Biochemist: The target is an RNase A-like domain-containing protein from Pseudomonas, possibly just one domain of it: MSTHEAQGGHLIIKHIGRTDTQLAQGLQAEPHIPAASTFSDRAGAEAAVSEALKVNAQKVQDFLSSKKSKTTITHHLNQPVGVSLLSGATHPQPALKLLLVLKKDPKLPLGYFLLTGFPEL

The starting design is a 90-residue minibinder: GEEDEEIRLLRRAARVAYDLYRRAERRRRDEDAEDELIDLLMELSFYLGDDDNFFGMLMYYAIAIINDRVDPSYYREIYDLARRILRELQ

Predicted structure:
């Protein structure tokens, strides 16, 4: 199990395996947001997160050396990691982009954890 | 219990969001309060069962706040949502 789940990745879990109905219900509950998204499964989500952090290792290091408490990472994938249902759309579309939010925690071995993460178009 | 904690978190989120709304209207930032609000939204999304109302705010508003693209409406909408949920729990 990834270190990020153990240290606060509960919001990533809420973005795994949501059905089309759950995505539509999310948009109905929050009509101001442009989309609702989900990773297709845990294994794909973990692989995509690991890839994003590896490829963006310099941005992570710069973040850890900065004074900011939180940062975002966006990362483009070669294959879909999930789907996104745009507001007003009938069907979700494959998502090949990943957004991560990192939060510093100097008590942790990595010095940070993932606050949330989700696929986007 | 969990309902009491949820009410406490909602009241705190409403207070912090409203103060940040007023500051943002005057083009002022309070990074400590912003960090607290994002953490409160995270906690509330954990405790809200089938009602995931704060996930959307984490996706769009928190990301904008983190990237210094703050609009006062983000804080006002967070405030209004927290107040609506508080009314439903009473």
């Amino acid at each position: 199990m990834s270190t990020h789940e153990a240290q606060g990745g509960h919001l990533i879990i809420k973005h795994i395996g949501r059905t089309d109905t759950q995505l539509a219900q999310g948009l109905q509950a929050e009509p101001h947001i442009p989309a609702a998204s989900t990773f297709s499964d845990r294994a794909g989500a973990e692989a995509a997160v690991s890839e994003a952090l590896k490829v963006n290792a310099q941005k992570v290091q710069d973040f850890l050396s900065s004074k900011k408490s939180k940062t975002t990472i966006t990362h483009h994938l070669n294959q879909p990691v999930g789907v996104s249902l745009l507001s007003g759309a009938t069907h979700p579309q494959p998502a090949l982009k990943l957004l991560l939010v990192l939060k510093k925690d100097p008590k942790l071995p990595l010095g940070y954890f993932l606050l949330t993460g989700f696929p986007e178009l | 219990g969990e309902e009491d904690e949820e009410i406490r978190l909602l009241r705190r989120a409403a207070r912090v969001a409203y103060d940040l709304y007023r500051r943002a209207e005057r083009r002022r930032r309070d990074e400590d309060a912003e960090d607290e609000l994002i953490d409160l939204l995270m906690e509330l999304s954990f405790y809200l069962g089938d009602d995931d109302n704060f996930f959307g705010m984490l996706m769009y508003y928190a990301i904008a706040i983190i990237n210094d693209r703050v609009d006062p409406s983000y804080y006002r909408e967070i405030y209004d949502l927290a107040r609506r949920i508080l009314r439903e729990l009473q």

How does it sit?

Structural biologist: Every structure and binding effect here is computed, not measured. The binder's second helix lies against target Leu11, Leu115 and several lysines. Its third reaches from the target loop around Ile33 to strand residues including Leu99 and Phe118. We call the best design so far the template, and compare each variant with it.

Biochemist: Binder Ser45 touches target Leu11 and Lys14, Tyr60 target Ile33 to Ala35, and Ile66 target Lys70 and Thr71. Is Ser45Asp/Tyr60Val/Ile66Gln a weaker or stronger partner?

Structural biologist: Far weaker, the prediction suggests, with no reliable placement on the target. Losing the aromatic ring might contribute, but the mutations can't be separated.

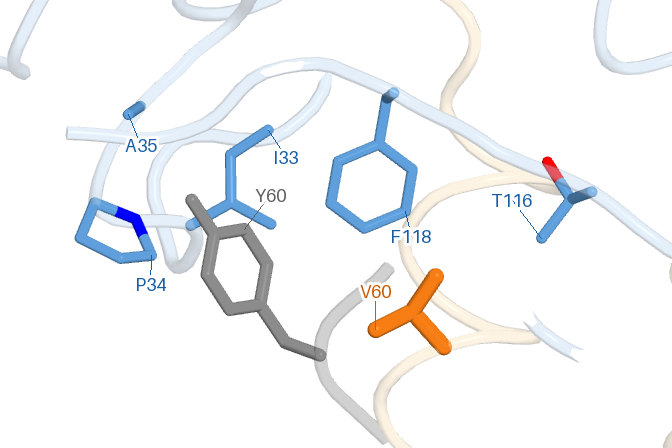
Tyr60Val overlaid on the earlier pose near target Ile33 and Pro34, with the old side chain gray, the new orange and target residues blue. In every panel, a dashed line is a polar contact in that particular model; the description keeps to bonds found in a majority of the models.

Biochemist: Where does Phe55Leu/Ile63Asp/Asp68Asn/Leu81Val stand? Phe55 meets target Leu11 and Lys14, Ile63 target Leu99 and Phe118, and Asp68 target Lys68. Leu81 has no steady partner.

Structural biologist: Far behind in predicted binding, and without a convincing pose. Putting a charge against hydrophobic target residues at position 63 is one plausible cost.

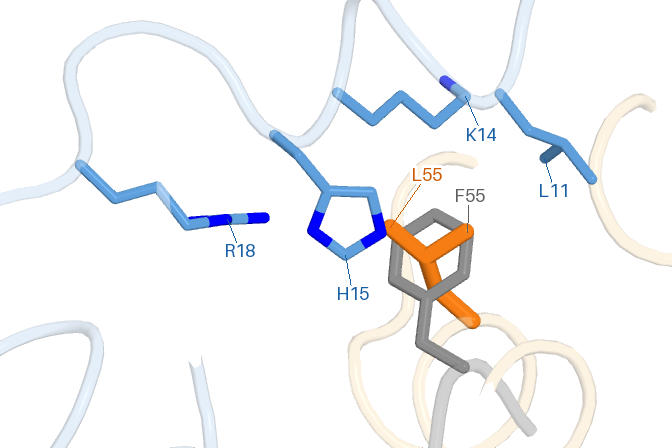
Phe55Leu with target Leu11 and Lys14.

Biochemist: In the third helix, Gly56 hydrogen-bonds to target Glu30 through the backbone, Met57 grazes Glu30, Leu58 has no steady contact, and Met59 rests on target Phe118. What does Gly56Ser/Met57Arg/Leu58Trp/Met59Glu do?

Structural biologist: Predicted binding strength increases, making this the template. Arg57 forms a salt bridge with target Glu30 and a hydrogen bond with His32, while Glu59 hydrogen-bonds to target His15 and Thr116. Ser56 and Trp58 touch little. Matching polar partners probably helps, though no mutation is isolated.

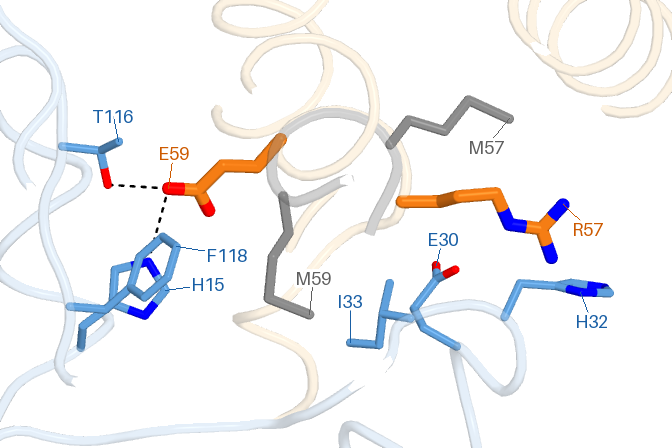
Met59Glu and Met57Arg with target His15, Glu30, His32 and Thr116, the old binder overlaid on the new pose.

Biochemist: Ile38, in the second helix, leans on target Lys70. Imagine changing only that, with Ile38Phe. How would affinity compare?

Structural biologist: Much lower, as modelled. The ring adds target Leu115, but binder Glu59 and Ile63 lose packing against target Thr116 and Val101, respectively. The extra bulk may wedge the surfaces apart.

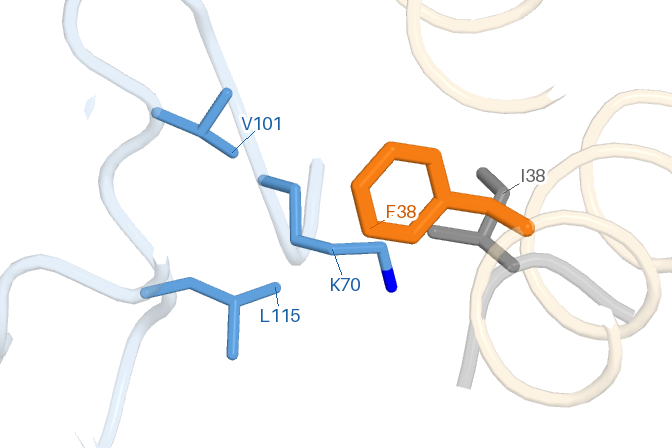
Ile38Phe with target Lys70, Val101 and Leu115.

Biochemist: Ser56 only brushes target Glu30 and Ile33. Is Ser56Met worse at binding?

Structural biologist: No, it's predicted to be better, and becomes the template. Methionine reaches target Gly26, Ile33 and Ala36, so its flexible, nonpolar chain probably fills space that serine leaves empty.

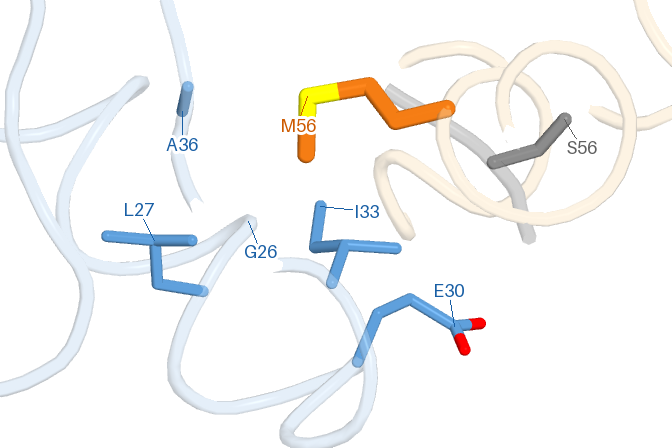
Ser56Met with target Gly26, Ile33 and Ala36.

Biochemist: Asp39 forms salt bridges with target Lys70 and Lys103. Is Asp39Ser a weaker or stronger partner?

Structural biologist: Weaker, by the prediction. Serine keeps just a hydrogen bond to Lys70. Two neighboring positive charges apparently favor a carboxylate here.

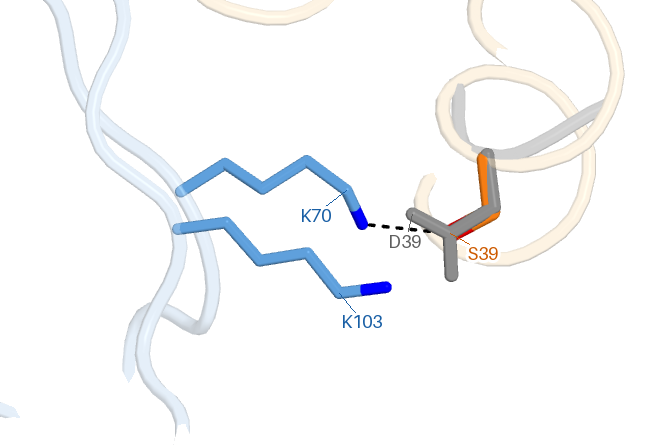
Asp39Ser with target Lys70 and Lys103.

Biochemist: Ile63 nestles against target Leu99, Val101 and Phe118. Where does Ile63Ser stand relative to the template?

Structural biologist: Far behind in computed binding. Serine scarcely reaches Val101, probably leaving this hydrophobic patch poorly covered. That also fits the earlier variant containing Asp63.

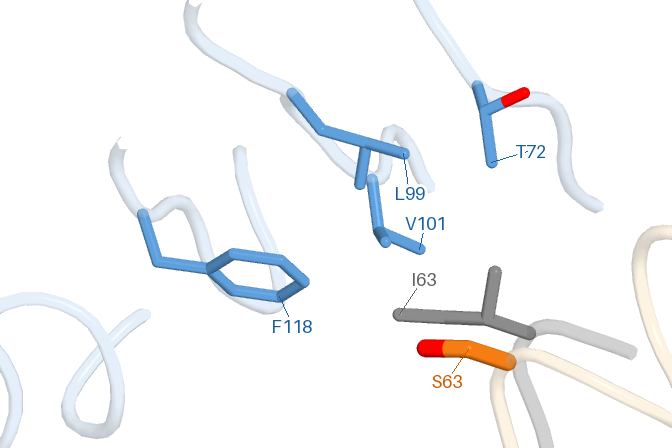
Ile63Ser with target Leu99, Val101 and Phe118.

Biochemist: What is the impact of Asp39Met/Phe54Met/Met56Phe/Ile63Trp? Asp39 pairs with the target lysines, Phe54 skims target Glu30, Met56 touches target Gly26, Ile33 and Ala36, and Ile63 covers the hydrophobic patch.

Structural biologist: Predicted binding strength drops sharply, and no dependable pose emerges. Removing Asp39's charge and crowding the patch with tryptophan are both suspects.

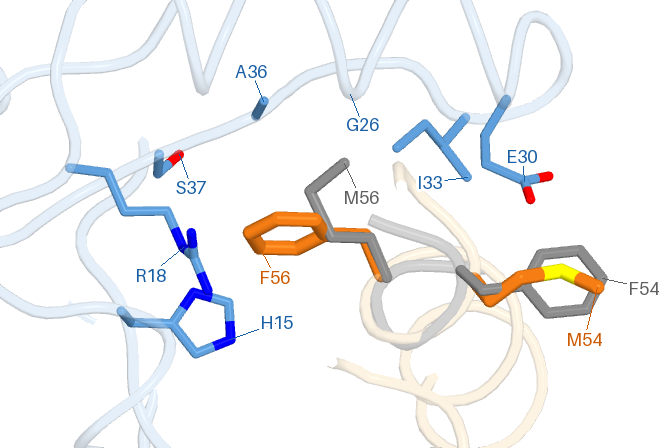
Met56Phe and Phe54Met overlaid on the earlier pose near target Gly26, Glu30 and Ile33.

Biochemist: Ser45 sits against target Leu11. With Ser45Arg alone, how would affinity compare?

Structural biologist: Lower, the model suggests. Arginine lies against target Lys14 instead, and binder Met42 loses target Val101. Like charges may clash, though the earlier Asp45 variant offers no support for an acid either.

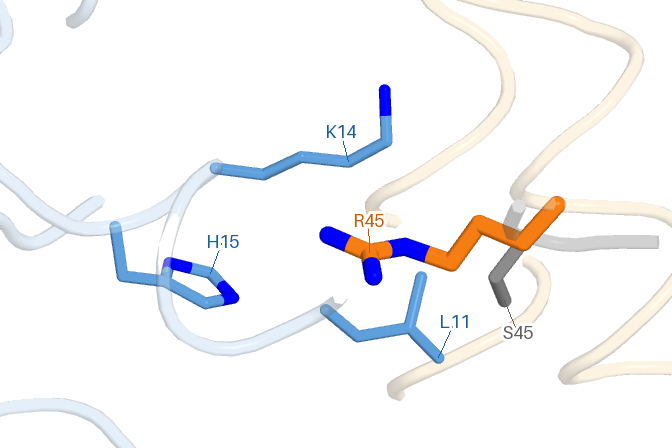
Ser45Arg with target Leu11 and Lys14.

Biochemist: Phe46 contacts target His10 and Lys14, loop residue Asp50 grazes target Lys14 and Arg18, and Ile66 meets target Lys70 and Thr71. Is Phe46Tyr/Asp50Ser/Ile66Val worse at binding?

Structural biologist: Yes, worse in the prediction. Tyr46 retains only His10, Ser50 hardly touches Lys14, and Val66 keeps both partners. Lost contact with Lys14 may matter, but responsibility is unclear.

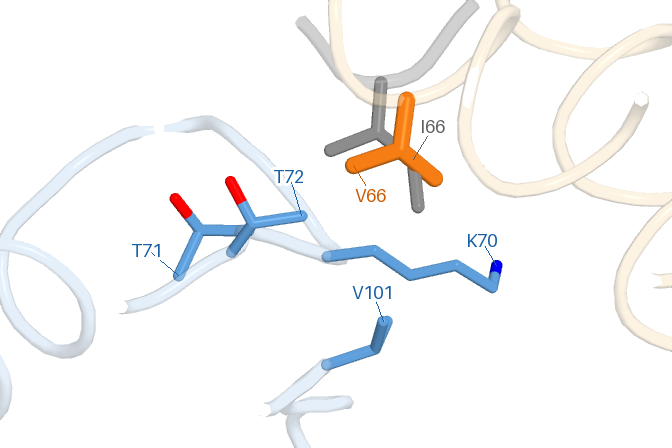
Ile66Val with target Lys70 and Thr71.

Biochemist: Is Phe46Met/Phe55Pro/Tyr60Ile/Ile66Phe weaker or stronger? Phe46 and Ile66 have those same contacts, Phe55 now has no steady one, and Tyr60 lies on target Ile33 and Pro34.

Structural biologist: Much weaker, as computed. Met46 trades target Lys14 for Leu11, Ile60 loses Pro34, and Phe66 adds target Thr72. Proline may distort the third helix, and neighboring Met56 does lose target Gly26 and Ile33.

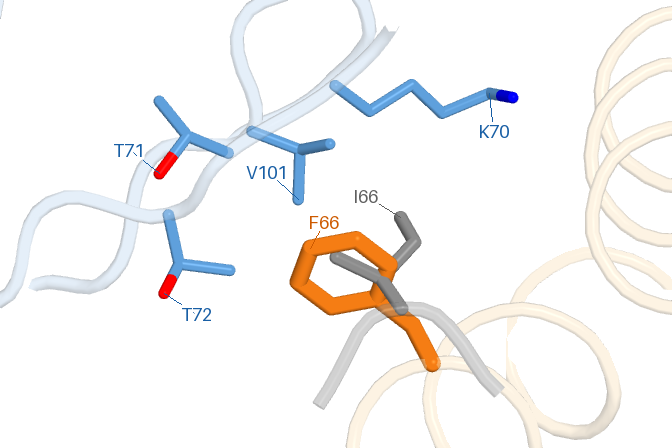
Ile66Phe with target Lys70, Thr71 and Thr72.

Biochemist: Where does Phe46Tyr/Asn67Asp/Arg69Glu stand? Phe46 still touches target His10 and Lys14, Asn67 hydrogen-bonds to target Thr72, and loop residue Arg69 has no steady partner.

Structural biologist: Ahead in predicted binding, so it becomes the template. Tyr46 keeps both partners and adds target Leu11. Asp67 fits closer against Thr72, and Glu69 stays free. Binder Asp51 gains a salt bridge to target Arg18, while Met56 shifts toward target Phe118. Added negative charge may suit the nearby target lysines. Tyr46 also appears in a losing variant, so it can't take sole credit.

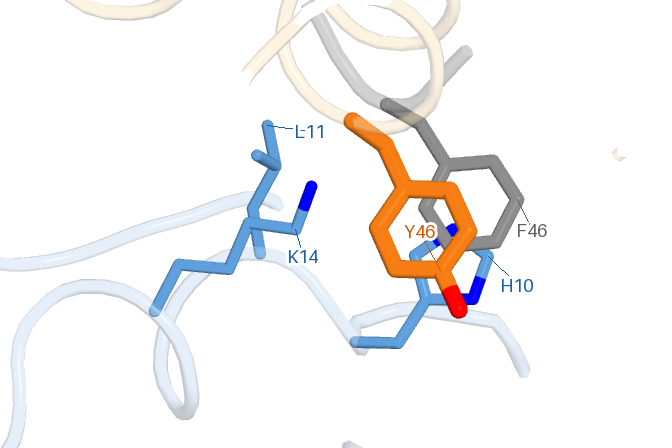
Phe46Tyr with target His10, Leu11 and Lys14.

Biochemist: Met42 touches target Leu11, Val101, Leu115 and Thr116. Tyr46 has those three partners, Tyr47 brushes target Lys14, and Arg57 now rests on target Glu30 and Ile33. What does Met42Asn/Tyr46Phe/Tyr47Glu/Arg57Asp do?

Structural biologist: Predicted binding strength falls steeply, and the binder shifts. Asn42 hydrogen-bonds to the target backbone but keeps only Leu115 of its old partners. Phe46 retains just His10, Glu47 has no steady contact, and Asp57 meets Glu30. Lost hydrophobic packing and repulsion between acids could both contribute.

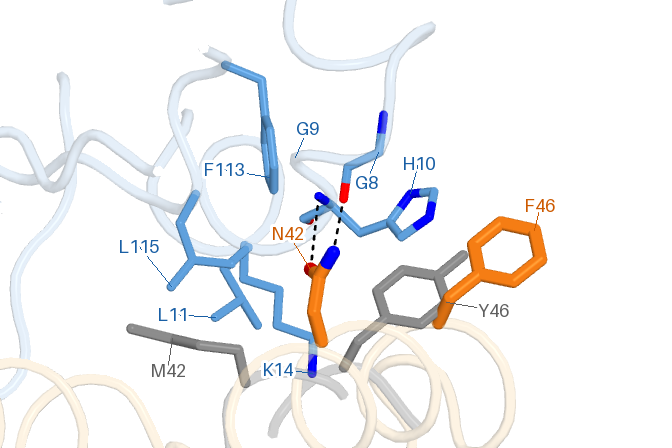
Met42Asn and Tyr46Phe with target Gly8, His10, Leu11 and Leu115.

Biochemist: Asp39 bridges target Lys70 and Lys103, Asn53 skims target Glu30, and Ile66 lies along target Lys70 to Thr72. How would affinity compare with Asp39Ser/Asn53Ser/Ile66Val?

Structural biologist: Far lower in the model, with a displaced pose. Ser53 hydrogen-bonds to Glu30 and Val66 keeps its contacts, but both of Asp39's salt bridges vanish. That probably contributes, given the result for Asp39Ser alone.

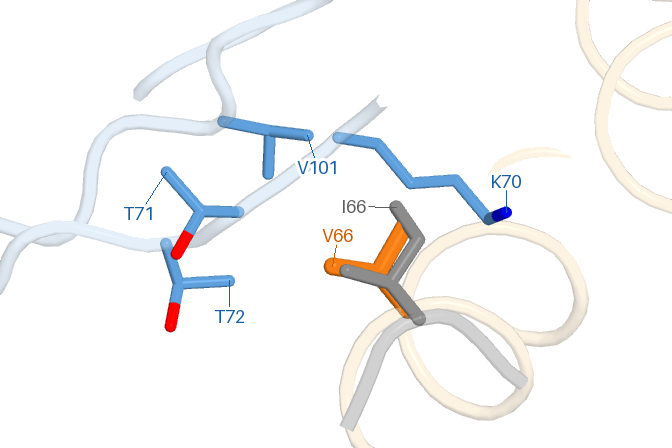
Ile66Val with target Lys70, Thr71 and Thr72.

Biochemist: Is Asp51Asn/Met56Phe/Ile66Val worse at binding? Asp51 pairs with target Arg18, Met56 now touches target His15 and Phe118, and Ile66 sits as before.

Structural biologist: Yes, it's predicted to be worse. Asn51 loses the salt bridge and Val66 loses target Thr72. Phe56 turns toward target Arg18, Gly26, Ile33 and Ala36, which apparently fails to compensate.

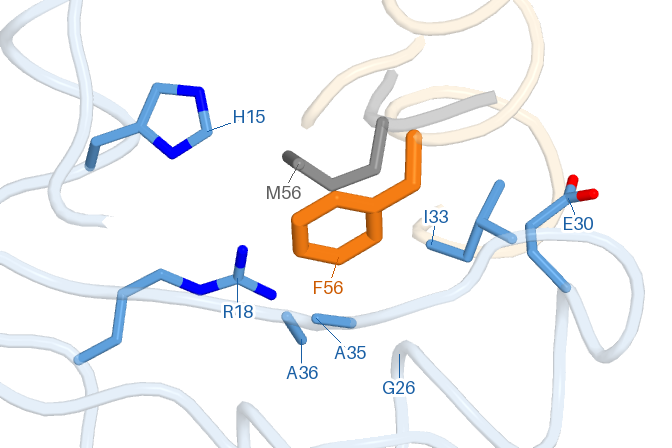
Met56Phe with target Arg18, Gly26, Ile33 and Ala36.

Biochemist: Glu77, in the fourth helix, has no steady target contact. Is Glu77Arg a weaker or stronger partner?

Structural biologist: Weaker, the prediction indicates. Arginine makes no steady contact either. Binder Met42 and Tyr46 lose some packing, but the contacts don't explain why.

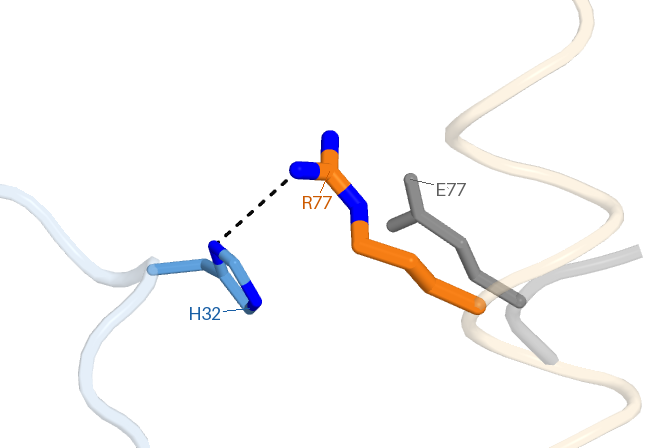
Glu77Arg with target His32.

Biochemist: Asp35 binds target Ser69 and Lys70, Asp39 target Lys70 and Lys103, and Tyr46 target His10, Leu11 and Lys14. Phe55 grazes target Glu30. Where does Asp35Tyr/Asp39Gln/Tyr46Leu/Phe55Gln stand?

Structural biologist: Far behind in predicted binding, with no trustworthy pose. Removing both acids facing Lys70 is a likely cost, although losing the ring at 46 could matter too.

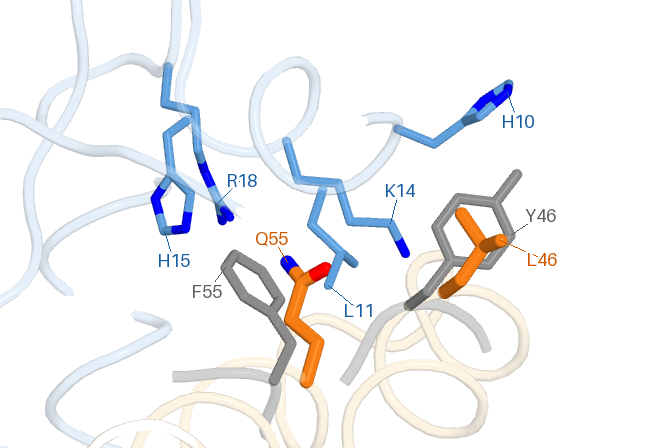
Tyr46Leu and Phe55Gln with target His10, Leu11 and Lys14.

Biochemist: Which design is best overall?

Structural biologist: The one carrying Phe46Tyr/Gly56Met/Met57Arg/Leu58Trp/Met59Glu/Asn67Asp/Arg69Glu relative to the start. It has far better predicted binding and a confidently modelled interface.

Its sequence is: GEEDEEIRLLRRAARVAYDLYRRAERRRRDEDAEDELIDLLMELSYYLGDDDNFFMRWEYYAIAIIDDEVDPSYYREIYDLARRILRELQ

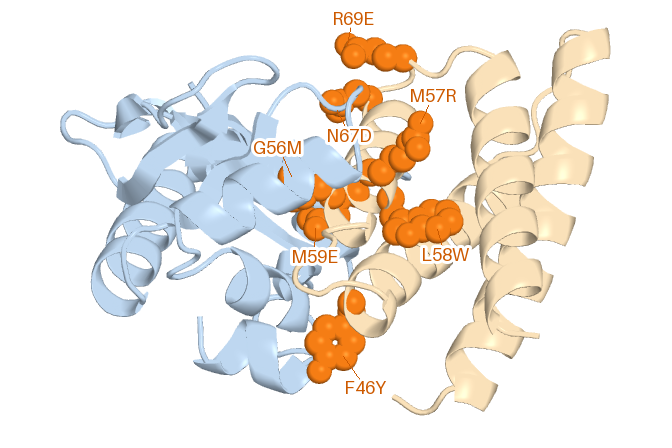
The final complex, with the target pale blue, the binder pale orange and side chains that differ from the start as orange spheres.

Biochemist: So what does this target want from a binder?

Structural biologist: The predictions favor a closely fitted hydrophobic center with matched polar groups. Single mutations support Ile63 on target Leu99, Val101 and Phe118, flexible Met56, and acidic Asp39 between target Lys70 and Lys103. They also favor Ile38 over a bulky ring and small Ser45 over arginine.

Contacts and combined mutations suggest, less firmly, nonpolar Met42 and Ile66, aromatic rings at 46 and 60, and Arg57 near target Glu30. Acids suit binder positions 35, 51, 59 and 67, facing target Lys70, Arg18, His15 and Thr72, respectively. The things to avoid are a small polar residue at 63, crowding at 38, removing the acids that face the target's lysines, and assuming that a residue away from the interface, such as Glu77, is free to change.